# Fitting a helical minibinder to the strands and loops of TsaA

The chosen site on the tRNA-Thr(GGU) m(6)t(6)A37 methyltransferase TsaA posed a mixed chemical problem. Its strands and loops set a few aromatic rings among many polar and charged groups, all of which a binder had to accommodate at once. The structures and outcomes described here were computed, and none came from an assay.

Target sequence: MSEFKILPIGTVHCSRSEVIDDDWDKEESYIELSHEIPVESLEGLKDFSHIEVFYIFDKVDPNTIVYKSERPRENPDWPKIGIFAQRKKARPNRIGATIVELLRIDGRKIFVKSLDAIDGTPVIDIKPVFKEYLPRQNVVQPRWSEELMRDYWTH

Starting binder: GVEELIKKLEEIKEELRKNGDSKAVIVRIIIKLVKKFVKTGKEKYIKMIERFLRTLEREASNEDERKAVEVVKRLLRELKS

The predicted pose of the binder on its target:
Amino acid sequence: MSEFKILPIGTVHCSRSEVIDDDWDKEESYIELSHEIPVESLEGLKDFSHIEVFYIFDKVDPNTIVYKSERPRENPDWPKIGIFAQRKKARPNRIGATIVELLRIDGRKIFVKSLDAIDGTPVIDIKPVFKEYLPRQNVVQPRWSEELMRDYWTH
Amino acid sequence: GVEELIKKLEEIKEELRKNGDSKAVIVRIIIKLVKKFVKTGKEKYIKMIERFLRTLEREASNEDERKAVEVVKRLLRELKS
């Protein structure tokens, strides 16, 4: 199996040090750009209202990675669902991806709202949100996922 | 007391926010950590507050930011006693 290196380009700073499954909408945090990345890499980013942040769930125990299927949140009322039809952390390569509101850029600090990553989380990429990359048709999803997400952003 | 200092820090945060000062976010993070320490007593929150205080102190460039630093230092003394 071939490998390739991915290096963090930044680190999350916030008040949360433990993973919780919901209530992320009001979370304010910042990504600090790695000193190895020139600050000029952020030029023009402030003109976007939203960015997509790619990060690694680095605290997930490798022995808990799901490769097949399981019930989301172990809820007996929900069906067994394949790992790629879920967004859970214990997944191959442990990549998280979240679209967040960009609040402000100040030097190497990228201030954001609603980033569902805990303090110290390594960030591997940032992309501006172009509306053309968002779904252009109505989004359909199964009922179990609507129930799972009910309080995820708001309380 | 601790509650009075938290209230003062909330006021400084709001002034920073109104002026478009990004340090408002750092102060908000610190306030949340203080409240988590008051609720739980866990030492990890003190360590996190200290880390954010060092950042705030190093980068402070105006009077309101320096007031926030002073209030956080007083809070830490109260919390550690």

The 81-residue binder faced the site mainly with its second and third helices. Each variant was built on, and compared with, the best design so far, called the template. Residues belong to the binder unless assigned to the target.

## M to K at position 48, I to T at 49, E to S at 65

M48, in helix 3, lay against target S15, S17 and D119; I49 and E65 had no lasting target contact. Computed binding went down. K48 formed a salt bridge with target D119 but lost the packing, and K44 lost its hydrogen bond to target S17. The new charge may have fitted poorly a turn away from K44.

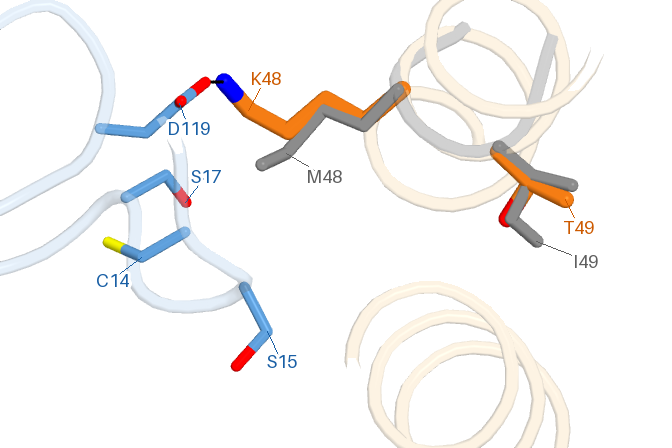
M to K at 48 and I to T at 49 near target S15, S17 and D119, with old side chains gray, new ones orange and target residues blue. Each close-up shows one of several predicted models, with close polar atoms joined by dashes; only those that persist from model to model count as bonds in the text.

## V to E at position 25, R to F at 28, I to L at 29

In helix 2, V25 touched target E28 and F111, R28 met target E28 and the K26 backbone, and I29 rested on target C14, S15 and Y30. The variant was expected to be a much weaker binder. It had no reliable pose; a carboxylate beside target E28 was one plausible cause.

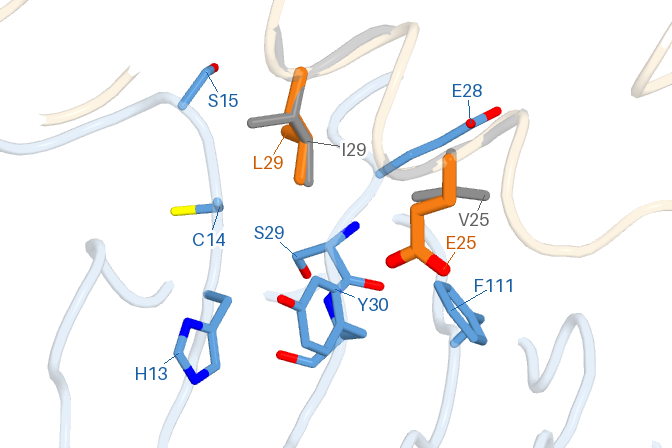
V to E at 25 and I to L at 29, overlaid on the template pose near target E28, Y30 and F111.

## A to S at position 24, R to Y at 28

A24 had no steady partner, while R28 touched target E28 and hydrogen-bonded to the target K26 backbone. Computed binding went up, and this variant became the template. Y28 preserved both interactions, and V25 gained contact with target S29. The stiffer ring may have helped seat the helix, though S24 could also have contributed.

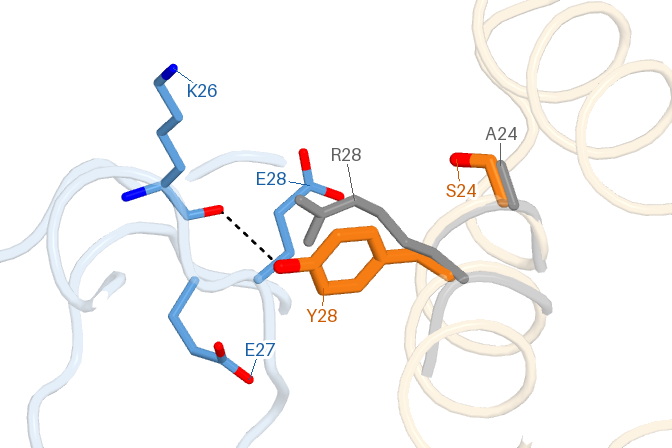
R to Y at 28 and A to S at 24, with target K26, E27 and E28.

## S to M at position 22, F to N at 52, E to Y at 59

S22 hydrogen-bonded to target D106, F52 lay on target H13 and Y30, and E59 paired with target K109. The model judged this variant far less likely to bind and could not place it confidently. Removing a hydroxyl, a ring and a charge together probably cost too much.

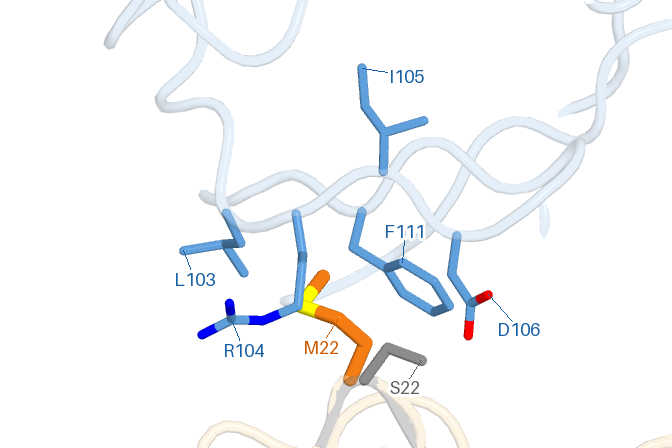
S to M at 22, overlaid on the template pose near target R104, D106 and F111.

## I to M at position 29, K to D at 32

I29 covered target C14, S15 and Y30, while K32 touched target S15 and paired with target E27. The substitutions were computed to be highly unfavorable. No dependable pose emerged, perhaps partly because aspartate would repel target E27.

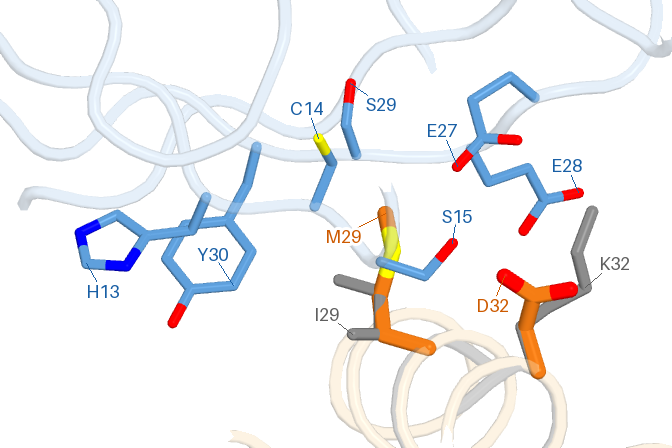
I to M at 29 and K to D at 32, overlaid on the template pose near target S15, E27 and Y30.

## M to K at position 48, R to A at 77

M48 still lay against target S15, S17 and D119; R77 was outside the interface. The variant was inferior by the score. K48 bonded to target S17 and D119, but K44 lost target S17 and K42 lost its salt bridge to target E18. Clustered lysines may have disturbed one another.

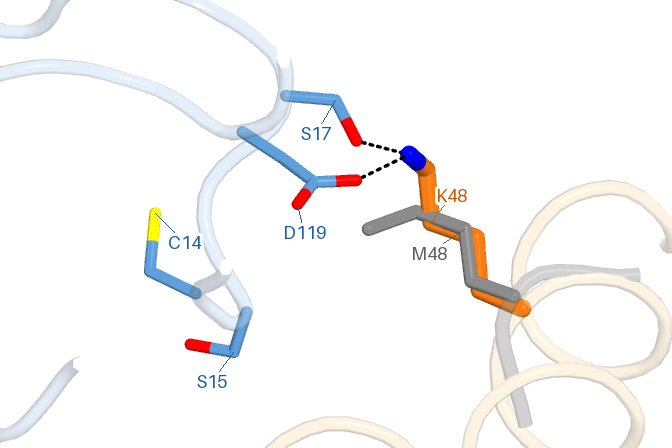
M to K at 48, with target S15, S17 and D119.

## I to M at position 29, K to H at 42

I29 sat on target C14, S15 and Y30, and the loop residue K42 paired with target E18. A weaker binder was expected. M29 kept the same neighbors, while H42 made no steady contact. Either the missing salt bridge or methionine's flexibility could have been responsible.

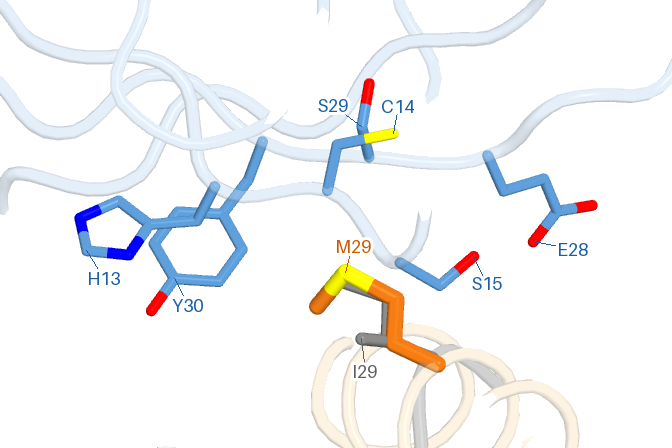
I to M at 29, with target C14, S15 and Y30.

## S to E at position 22, K to H at 32

S22 hydrogen-bonded to target D106, and K32 reached target S15 and E27. Computed binding went down. E22 gained a salt bridge to target R104 but brought negative charge close to target D106, which probably offset it. H32 only grazed target S15.

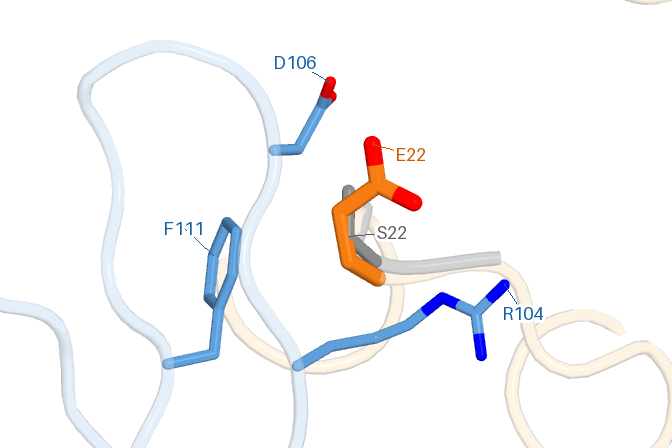
S to E at 22, with target R104, D106 and F111.

## L to V at position 33, K to Y at 44, F to Y at 52

L33 touched target S15, K44 bonded to target S17 and E18, and F52 rested on target H13 and Y30. By the score, the variant was greatly inferior. Yet V33 held its contact, Y44 hydrogen-bonded to target E18, and Y52 added bonds to target D119 and the C14 backbone. These contacts did not explain the size of the loss.

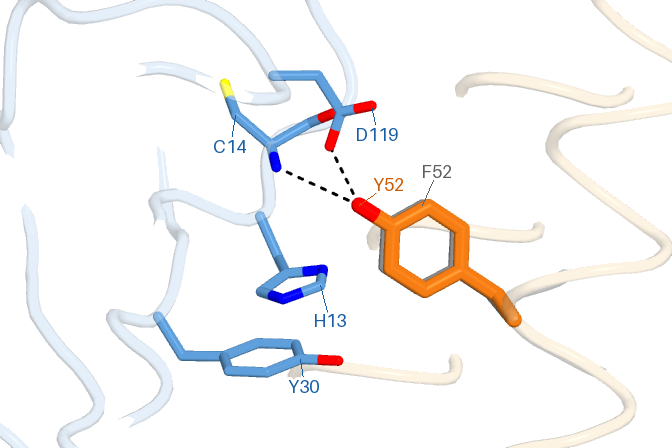
F to Y at 52, with target H13, C14, Y30 and D119.

## K to E at position 35, L to A at 75

Neither K35, in helix 2, nor L75, in helix 4, steadily touched the target. The pair was computed to be favorable and entered the template. The new residues made no lasting contacts either, while K32 lost both its salt bridge to target E27 and its proximity to the like-charged target R16. Any benefit was presumably indirect.

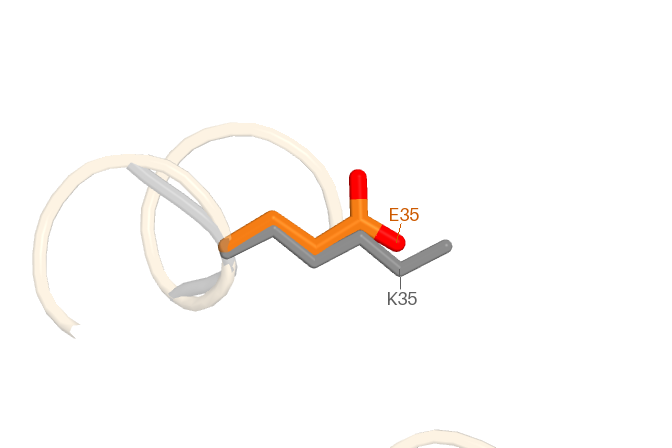
K to E at 35, with no target residue close enough to draw.

## I to Y at position 26, R to D at 51

I26 only brushed target Y30 and F111, and R51 paired with target D119. Computed binding fell sharply. The pose became uncertain, plausibly because D51 turned attraction into repulsion or because the tyrosine lacked room.

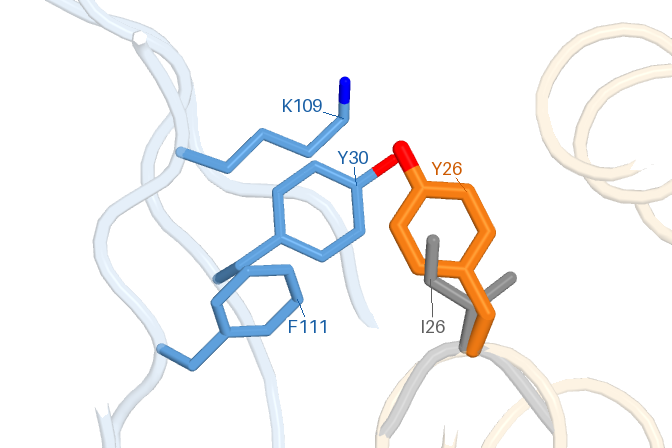
I to Y at 26, overlaid on the template pose near target Y30, K109 and F111.

## S to N at position 22, I to L at 29, E to D at 59

S22 bonded to target D106, I29 lay on target C14, S15 and Y30, and E59 paired with target K109. The variant was much less likely to bind, by the model. Each substitution was chemically conservative, yet no reliable pose remained, suggesting that length and branching mattered.

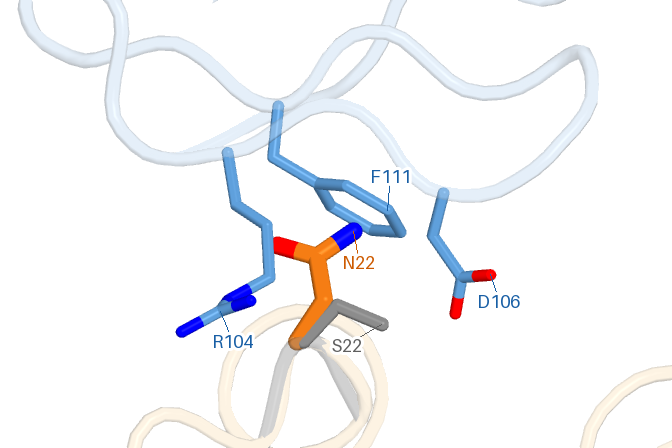
S to N at 22, overlaid on the template pose near target R104, D106 and F111.

## G to D at position 20, I to E at 29

The backbone of G20, in a loop, hydrogen-bonded to target R104; I29 covered target C14, S15 and Y30. This pair was computed to be very unfavorable, with no trustworthy pose. Burying a carboxylate at 29 was probably costly, and aspartate may have strained the loop.

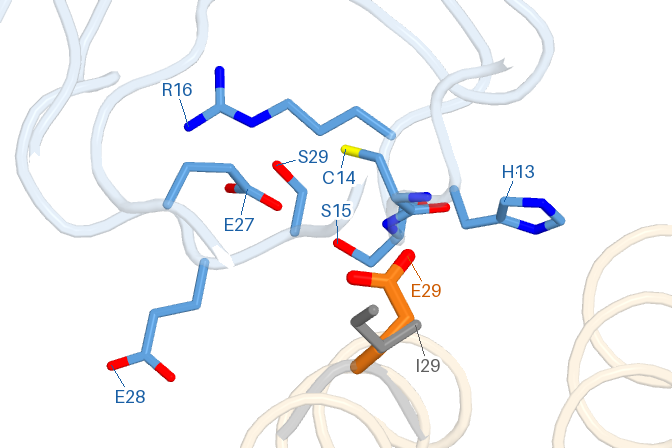
I to E at 29, overlaid on the template pose near target C14, S15 and E28.

## I to L at position 29, R to L at 51

I29 rested on target C14, S15 and Y30, while R51 paired with target D119. A far weaker binder was expected. The model found no convincing placement; leucine could not form the salt bridge at 51 and may have fitted poorly at 29.

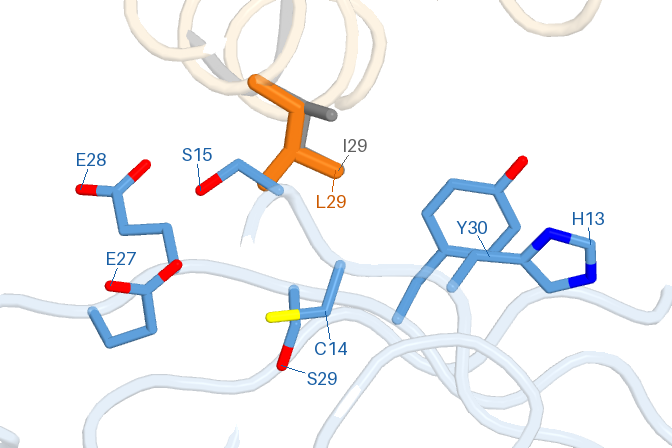
I to L at 29, overlaid on the template pose near target C14, S15 and Y30.

## S to R at position 22, V to N at 25, R to H at 51

S22 bonded to target D106, V25 nestled against target E28, S29 and F111, and R51 paired with target D119. Computed binding went down steeply, leaving no dependable pose. Added bulk at 22, polarity at 25 and reduced charge at 51 were all possible causes.

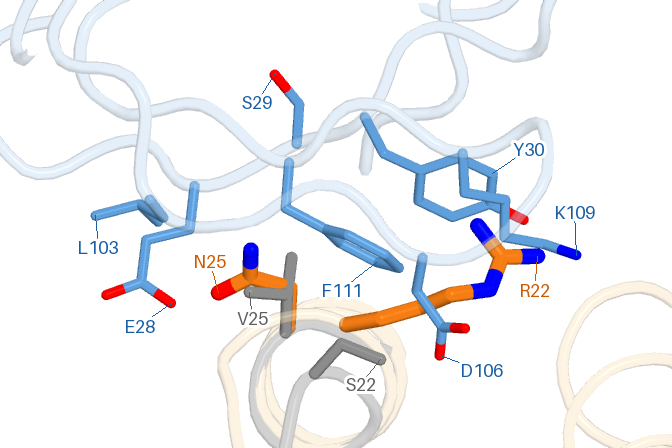
V to N at 25 and S to R at 22, overlaid on the template pose near target E28, D106 and F111.

## V to A at position 25, I to L at 29

V25 touched target E28, S29 and F111, and I29 touched target C14, S15 and Y30. The variant was far inferior by the score. A25 retained only target F111, and L29 lost target S15. The smaller alanine and differently branched leucine apparently filled this surface less well.

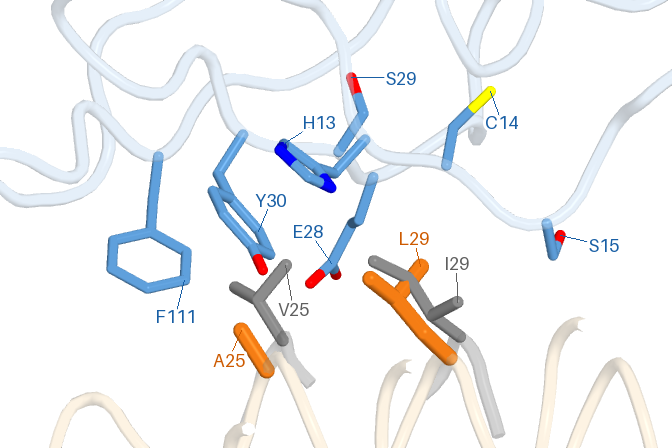
V to A at 25 and I to L at 29, with target S15, E28, Y30 and F111.

## Y to K at position 28, M to Q at 48

Y28 lay on target E27 and E28 and bonded to the target K26 backbone; M48 touched target S15, S17 and D119. The model made binding much less likely. K28 paired with target E28 and Q48 hydrogen-bonded to target D119, but the backbone bond and much packing disappeared. The new polar contacts seemed inadequate compensation.

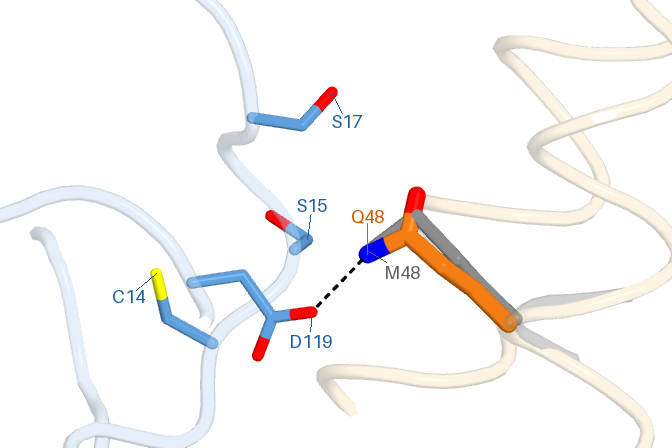
M to Q at 48, with target S15, S17 and D119.

## K to M at position 44, M to K at 48, S to N at 61

K44 bonded to target S17 and E18, M48 lay against target S15, S17 and D119, and the loop residue S61 had no steady partner. The variant was expected to be a stronger binder and became the template. K48 paired with target D119, M44 only grazed target S17, and N61 made no lasting contact. K48 had twice accompanied a decline with K44 present, so removing the neighboring charge may have helped, although no variant isolated that effect.

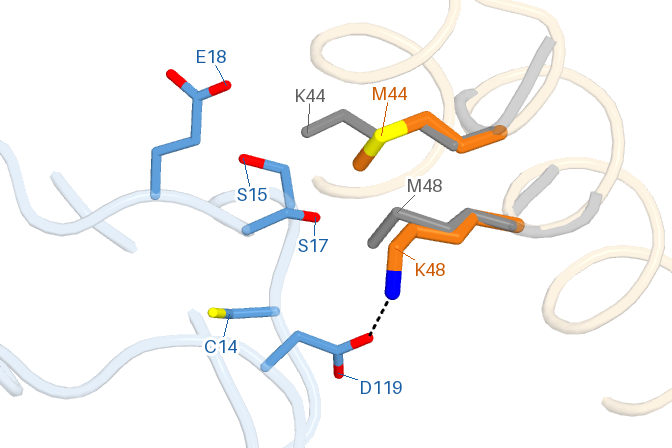
M to K at 48 and K to M at 44, with target S17, E18 and D119.

## What the site asked of a binder

That last variant was the best overall. It carried S24, Y28, E35, M44, K48, N61 and A75, was far superior to the start by the score, and had a confidently predicted interface.

Final binder: GVEELIKKLEEIKEELRKNGDSKSVIVYIIIKLVEKFVKTGKEMYIKKIERFLRTLEREANNEDERKAVEVVKRALRELKS

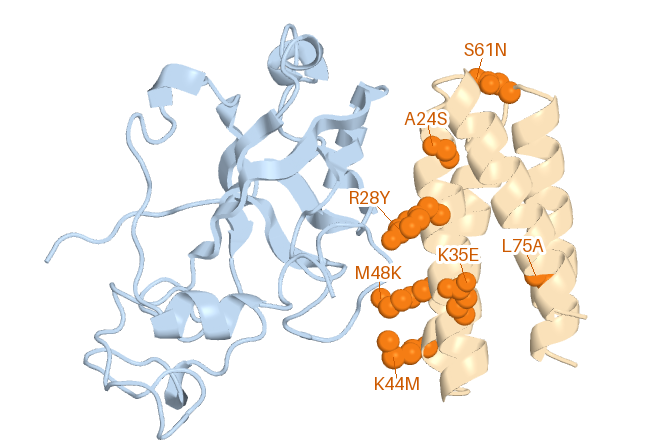
The final complex, with the target pale blue, the binder pale orange and side chains that differ from the start as orange spheres.

The predictions favored branched nonpolar side chains in helix 2: V25 against target F111 and I29 against target C14, S15 and Y30. Around them lay the small hydroxyl of S22 at target D106, the G20 backbone at target R104, Y28 at the target K26 backbone, and the F52 ring on target H13 and Y30. Opposite charges completed the interface, with K48 and R51 at target D119, K42 at target E18, R17 at target E28 and E59 at target K109.

The predictions argued against enlarging residue 22, replacing V25 or I29, removing the arginine at 51, placing acids beside target acids, and keeping lysines at both 44 and 48. Because substitutions always came in groups, these preferences remained inferences.